Scientist: The target is YmaF family protein, from Bacillota.
Target sequence: MEEIIMGKKYCEEKCQNPYYHVHSYAIYTQVDDCHRHIIRGVTSPAPDTPGHKHDFEGTTSCNEGHTHCYHGCTEKPKYMCNGHIHDFCGKTSCDEGHKHRYQGTTDRDRRSFCR
Starting binder sequence: SPEMAAREAEAERLGFDAMSDYSMYRALKRAFPKFRRWSPDRLRRTAERVNRAPDIDAGIDEALRQ

Structure prediction before any mutation:
């Protein structure tokens, strides 16, 4: 994150590089313990290289008085005519005696800009 | 854990009522270098708005136009 220590030139080049991109996502978890949560977020940036993947992490919506944490890595890209998407799945942290499975697909890639 | 307590304290210090909104704030700051230059209050309000938008990308696009 703090590319400053490695040099401004590298950070500016990375920030201006059109290959670096992110994906938003918004899904419901599967129901467990008679409720579900919303998982909404944006992946970590990655360059658009063959087979690339994105890390993701976050905290679910607060439902039934609690939240869950989640983290993971997407699948490889699935390309289409105007960009690509990634599938992802996983399980949340165990909170209040349960966890939730989730699966979904990201939105289409969008560029990550410095400016 | 001490790490989770620190994150909860940071969220409270920045004025977040919901950890999911703090989560979006961190994601936007990580994803978009332009947002790293915004004040914490401005980015917090932006994250709250984006996290409630029907379309996350449309919310981000509007924020980047400001």
Every structure and every binding call here is computed; none of it has been measured.

Scientist: The starting design is the first template. So if I introduce A63G, does binding go down?

Colleague: Yes, it drops a long way in the predictions, and the template stays. A63 sits on helix 5 and has no steady contact with the target, so no lost contact explains this. With G63 the model can't settle on a placement for the binder. Glycine is a poor helix former, so a loosened helix 5 is a plausible cause.

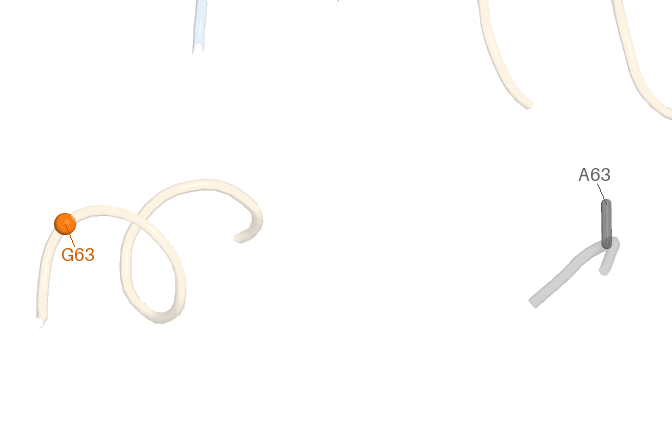
Close-up of A63G laid onto the template's pose, with the old side chain gray and the new one orange; no target residue, which would be blue, is close enough to be drawn. Throughout, dashed lines are the polar contacts of just the one model drawn; the description keeps to bonds found in a majority of the models.

Scientist: State how the A31R substitution alters the interaction between the binder and the target.

Colleague: The predicted interaction is greatly diminished, so the template is unchanged. A31 is on helix 2, where its backbone hydrogen-bonds to the target's S112. With R31 there is no reliable pose to read. Arginine is long and charged where alanine is tiny, so crowding is the likely problem.

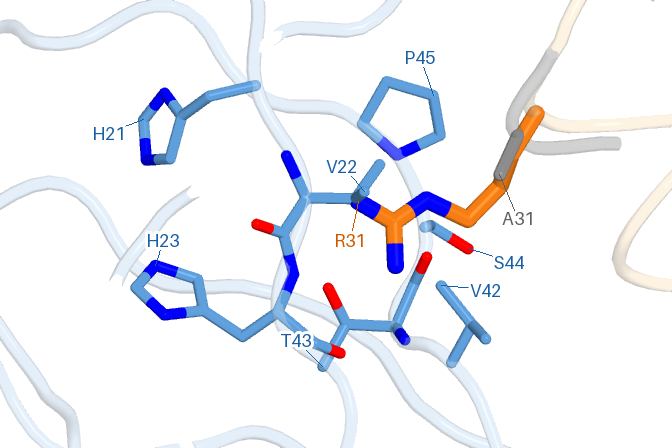
Close-up of A31R laid onto the template's pose, with the target's H21, V22, H23, V42, T43, S44 and P45.

Scientist: Can I order A31T without worrying about losing binding?

Colleague: No, binding likely drops, again by a large predicted margin. The template still has A31, with its backbone hydrogen bond to the target's S112. T31 leaves the model without a trustworthy pose. Threonine is uncharged and much smaller than arginine, so charge can't be the whole story; the space beside A31 may simply be tight.

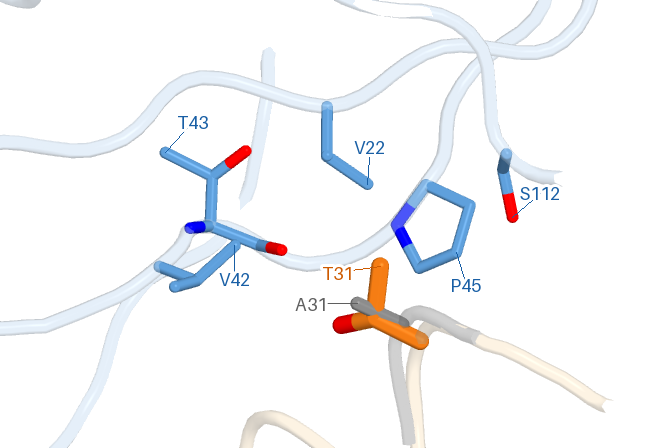
Close-up of A31T laid onto the template's pose, with the target's V22, V42, T43, P45 and S112.

Scientist: Verdict on S23F+I56V+D57E?

Colleague: Detrimental, by a plain predicted margin, and not carried forward. On helix 2, S23 packs on the target's G58 and T59, and its side chain hydrogen-bonds to T59's backbone. F23 still packs there, and on E57, but has no hydroxyl to make that bond. On helix 5, I56 moves from S24 and R40 to V22 as valine. D57 gives up its hydrogen bond to S24 and salt bridge with R110; E57 instead bonds with Y20 and V22 and packs on H21 and V22. The whole binder sits differently, so the loss can't be pinned on one replacement.

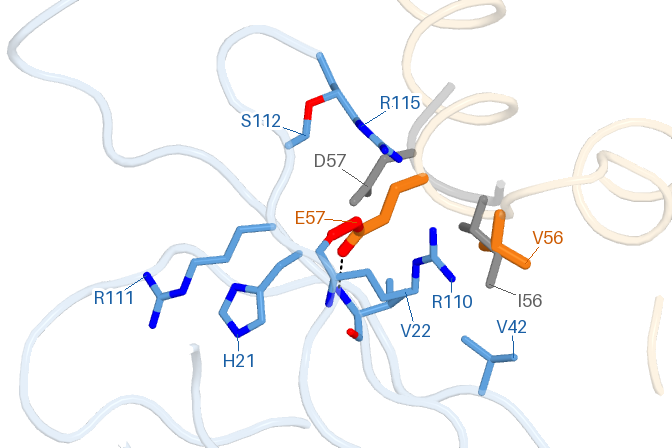
Close-up of I56V and D57E, with the old binder laid onto the new pose and the target's H21, V22, V42, R110, R111, S112 and R115.

Scientist: So if I introduce M19R+A31V+F32I, does binding go down?

Colleague: Yes, the predictions show a large drop, and the template stands. In it, M19 on helix 2 packs on the target's T59, A31 makes its backbone bond to S112, and F32, in the loop after that helix, packs on V22, R110 and S112. None of this can be traced in the new design, which has no dependable pose. The set replaces an uncharged side chain with a charged one, enlarges residue 31 and removes an aromatic ring; which matters most is unresolved.

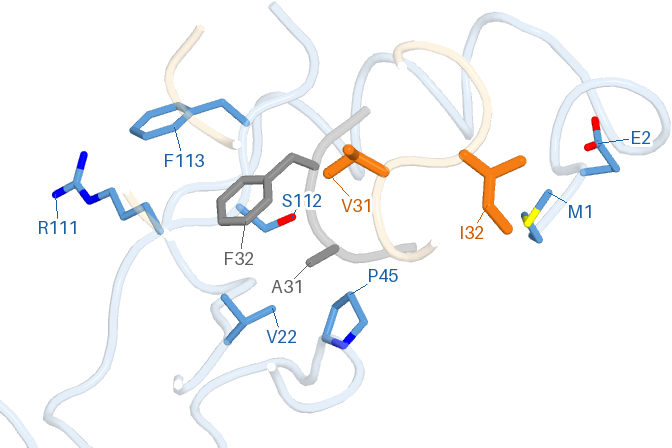
Close-up of A31V and F32I laid onto the template's pose, with the target's M1, E2, V22, P45, R111, S112 and F113.

Scientist: State how the S20N+R26H+D61Y substitution alters the interaction between the binder and the target.

Colleague: The interaction is predicted to be much weaker, so these replacements are dropped. S20 and R26, on helix 2, only graze the target, near T59 to S61 and near E57. D61, on helix 5, does more, forming a salt bridge with R110. The new design has no clear pose, but Y61 lacks the negative charge that salt bridge needs, which may contribute.

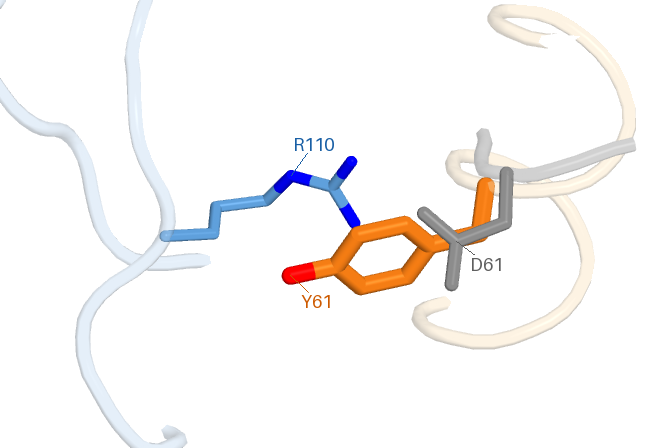
Close-up of D61Y laid onto the template's pose, with the target's R110.

Scientist: Can I order M19Q+R30E+A31S without worrying about losing binding?

Colleague: Yes, binding should improve, by a plain predicted margin, and this design becomes the template. All three positions are on helix 2. Q19 still packs on the target's T59. R30 had a salt bridge with E57 and hydrogen bonds to S44 and V42's backbone; E30 keeps only the bond to S44 and packs there. S31 swaps the backbone bond to S112 for a side-chain bond to T43's backbone. M24 also stops packing on R40. On paper that looks like a net loss, so the contacts don't explain the gain, nor say which replacement brings it.

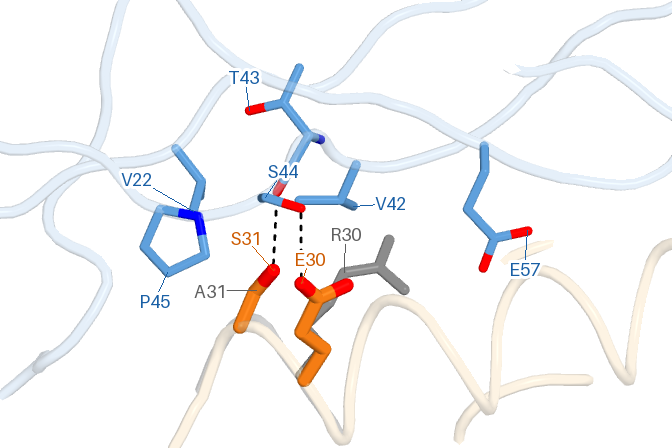
Close-up of R30E and A31S, with the target's V22, V42, T43, S44, P45 and E57.

Scientist: Verdict on R7T+S20N+R26N?

Colleague: Detrimental, and heavily so in the predictions; the template keeps its residues. In it, R7 on helix 1 and R26 on helix 2 both form salt bridges with the target's E57, while S20 lies lightly against T59, T60 and S61. The new design has no usable pose. T7 and N26 are both uncharged, so neither can pair with E57, a likely part of the loss. The share due to S20N is unknown.

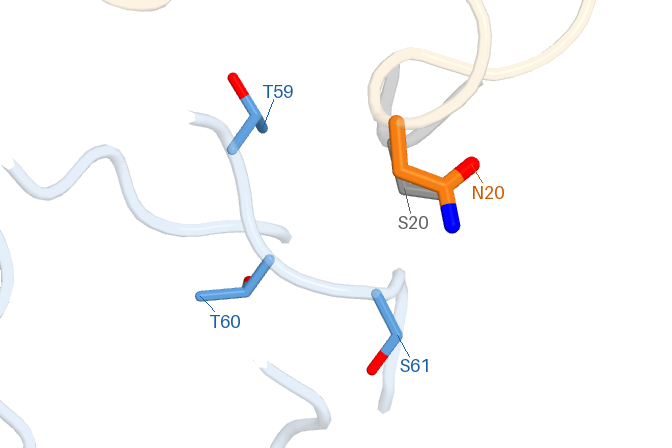
Close-up of S20N laid onto the template's pose, with the target's T59, T60 and S61.

Scientist: So if I introduce Q19E+S20E+D57E, does binding go down?

Colleague: Yes, a large drop is expected, and the template holds. Q19 packs on the target's T59, with S20 close by. D57, on helix 5, hydrogen-bonds to S24 and pairs with R110, despite the like charge of D107 nearby. No pose emerges with confidence for the new design. It puts new negative charges at 19 and 20, where the template has neutral side chains, and a longer acid at 57. Any of these could hurt, and the set doesn't separate them.

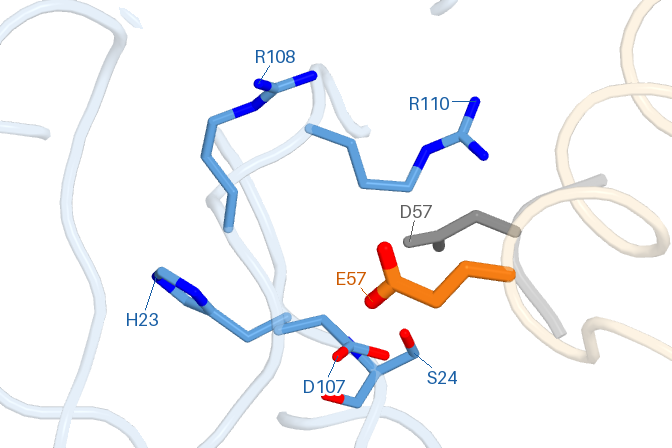
Close-up of D57E laid onto the template's pose, with the target's H23, S24, D107, R108 and R110.

Scientist: State how the S31A substitution alters the interaction between the binder and the target.

Colleague: The interaction is enhanced, plainly so in the predictions, and A31 enters the template. This restores the starting residue, now beside E30. S31's side chain had bonded to the backbone of the target's T43. A31 gives that up and rests lightly among V22, V42, T43, P45 and S112. Since this is a single replacement, the gain belongs to it: a small nonpolar side chain seems to suit this spot better than a small polar one.

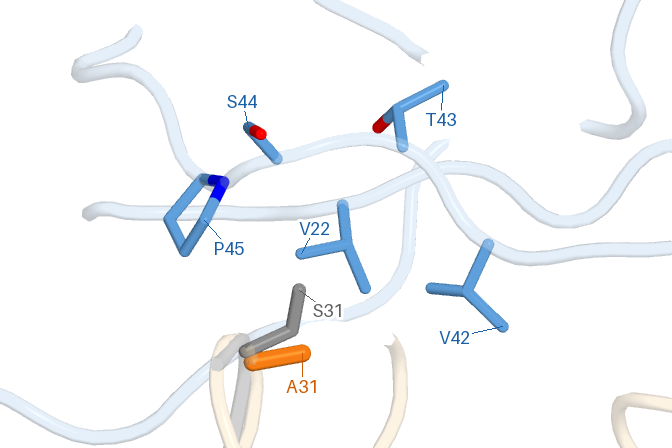
Close-up of S31A, with the target's V22, V42, T43, S44 and P45.

Scientist: Can I order E12R+A18S+Q19M without worrying about losing binding?

Colleague: Yes, binding should improve, again by a plain predicted margin, and the template takes on all three. E12 on helix 1 and A18 in the loop before helix 2 have no steady contact with the target, and neither do R12 and S18. Residue 19 packs on the target's T59 as glutamine and as methionine, while S23 stops packing on T59. The contacts leave the gain unexplained, and the credit can't be divided.

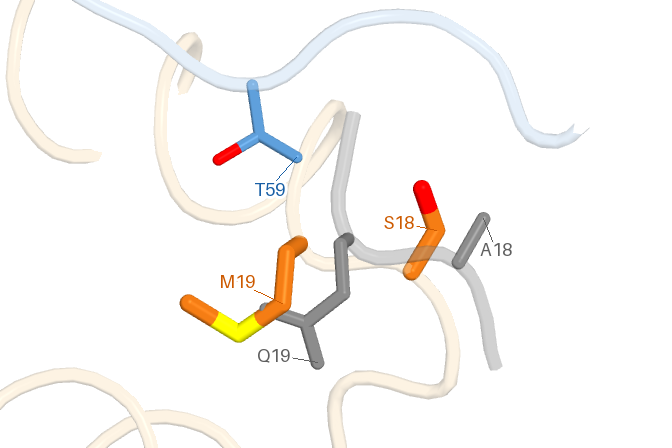
Close-up of A18S and Q19M, with the target's T59.

Scientist: Verdict on E30I+P33A+L64V?

Colleague: Detrimental, by a large predicted margin, so the template stays. E30 hydrogen-bonds to the target's S44 and packs on S44 and P45; I30 only packs on S44, having no polar group to bond with. At the start of helix 3, P33 packs on F113, whereas A33 makes a backbone bond with F113 and packs on C114 and R115. On helix 5, L64's faint touch on R110 disappears, and M24 no longer packs on G41. The lost bond at S44 may matter, but the replacements come as a group.

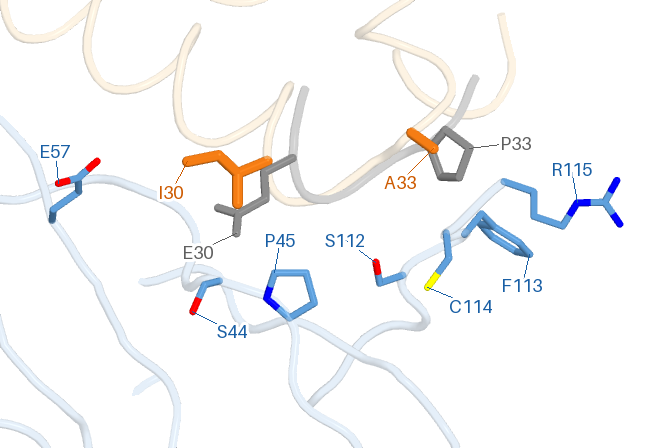
Close-up of E30I and P33A, with the target's S44, P45, E57, S112, F113, C114 and R115.

Scientist: So if I introduce V50W, does binding go down?

Colleague: Yes, it drops, plainly though not drastically in the predictions, and V50 stays in the template. V50, on helix 4, hydrogen-bonds through its backbone to the target's R40. W50 keeps that bond and also packs on S24, R40 and G41. S23 and P33 gain contacts too, but A27 loses V42, F32 loses S112 and D57 loses its salt bridge with R110. It seems the bulky side chain improves its own surroundings at the expense of contacts elsewhere.

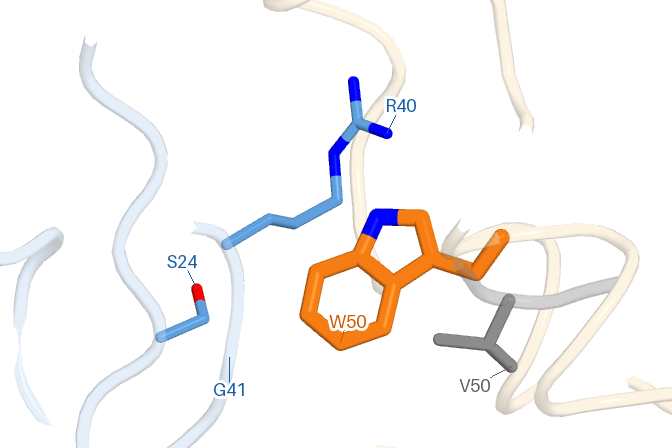
Close-up of V50W, with the target's S24, R40 and G41.

Scientist: State how the M19D substitution alters the interaction between the binder and the target.

Colleague: The interaction is severely diminished in the predictions, and M19 remains. M19 packs on the target's T59; with D19 the model finds no convincing pose. This is a single replacement, so the loss is its own. Aspartate is short and charged, while the methionine and glutamine accepted here are longer and uncharged, which probably accounts for the difference.

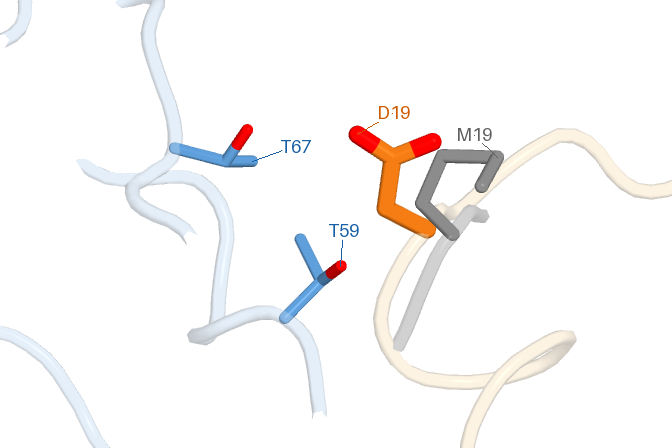
Close-up of M19D laid onto the template's pose, with the target's T59 and T67.

Scientist: Can I order A31E+N51D+A53L without worrying about losing binding?

Colleague: No, binding likely drops, and the predicted loss is large; the template is kept. A31 packs on the target's V22 and bonds through its backbone to S112. N51, on helix 4, and A53, in the loop after it, both use their backbones to hydrogen-bond to R40. The new design gives no pose to compare. E31 is larger than alanine and charged, a poor match for V22, but N51D and A53L may be at fault as well.

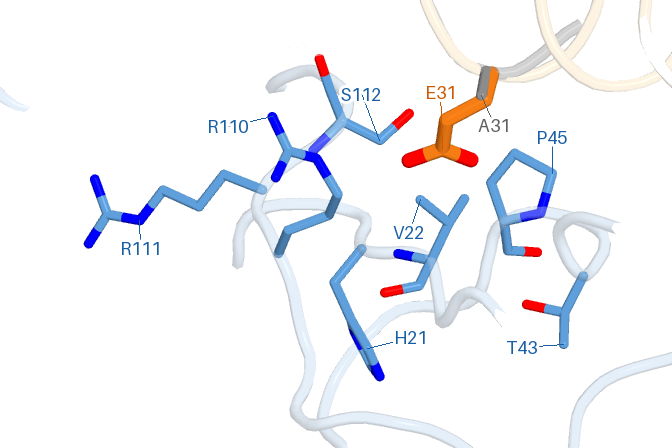
Close-up of A31E laid onto the template's pose, with the target's H21, V22, T43, P45, R110, R111 and S112.

Scientist: Verdict on R7E+S20D+F32Q?

Colleague: Detrimental, with a large predicted loss, so nothing carries over. R7 pairs with the target's E57, S20's side chain hydrogen-bonds to T59's backbone, and F32 packs on S112. The modelled pose is too uncertain to show what replaces them. E7 would put a negative charge where a positive one had met E57, which is probably unfavorable. The effects of S20D and F32Q can't be separated from it.

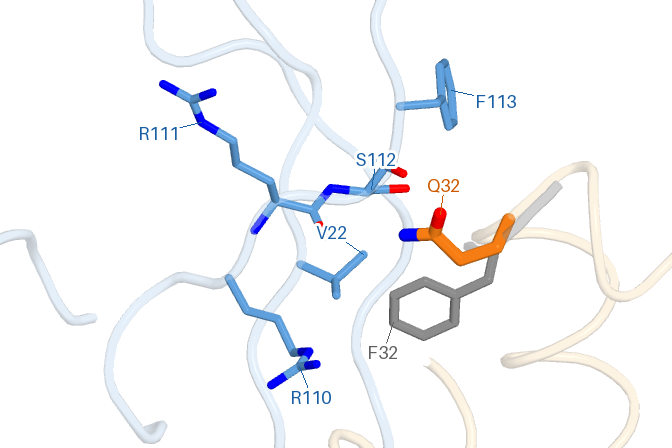
Close-up of F32Q laid onto the template's pose, with the target's V22, R110, R111, S112 and F113.

Scientist: So if I introduce R7E+F32M+D57P, does binding go down?

Colleague: Yes, it falls sharply in the predictions, and the template is untouched. The design again sets E7 against the target's E57. It also replaces F32, which packs on S112, and D57, which bonds to S24 and pairs with R110. No firm pose results. P57 has no charge to offer R110, so charge pairing probably suffers at both ends of the interface, though F32M could contribute.

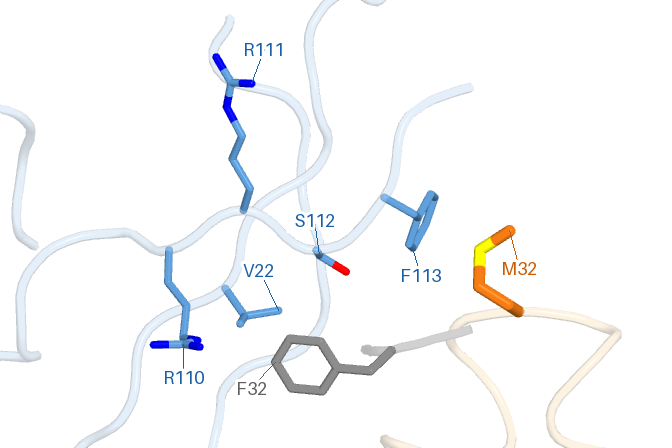
Close-up of F32M laid onto the template's pose, with the target's V22, R110, R111, S112 and F113.

Scientist: Which design is the best overall, then?

Colleague: The one that took on E12R+A18S+Q19M. Residues 19 and 31 are back to their starting identities, so it differs from the starting design only by E12R, A18S and R30E. It is predicted to bind far better than the start, with a confidently modelled interface.
Final binder sequence: SPEMAAREAEARRLGFDSMSDYSMYRALKEAFPKFRRWSPDRLRRTAERVNRAPDIDAGIDEALRQ

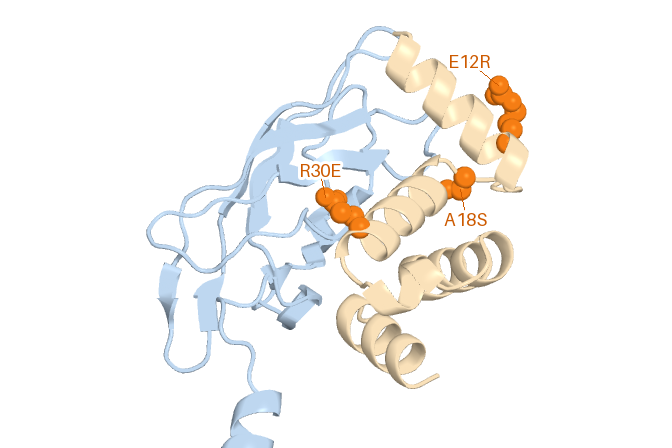
The whole final complex, with the target pale blue, the binder pale orange and the side chains that differ from the start shown as orange spheres.

Scientist: What does this target want from a binder?

Colleague: The predictions favor a small nonpolar residue at 31, against the target's V22 and S112. Alanine beats serine there in a direct comparison, arginine and threonine each fail alone, and valine and glutamate fail in groups. At 19, they favor a longer uncharged side chain against T59: methionine and glutamine both appear in improved designs, aspartate fails alone, and arginine and glutamate fail in company.

Charge should complement the target. Positive residues at 7 and 26 face E57, and acids at 57 and 61 face R110. Every design that alters these loses predicted binding, though always with other replacements present. Aspartate looks preferable to glutamate at 57, with the same caveat. E30 bonds to S44 and sits in the best design, but its own contribution is never isolated.

Keep small hydroxyl side chains at 20 and 23, near T59, and phenylalanine at 32, near S112; the evidence for these also comes only from grouped replacements. V50, N51 and A53 hold R40 through their backbones, so that stretch needs its shape more than any particular side chain, and a tryptophan at 50 costs more than it gains. Finally, don't treat residues away from the target as free: A63G alone is predicted to be very damaging.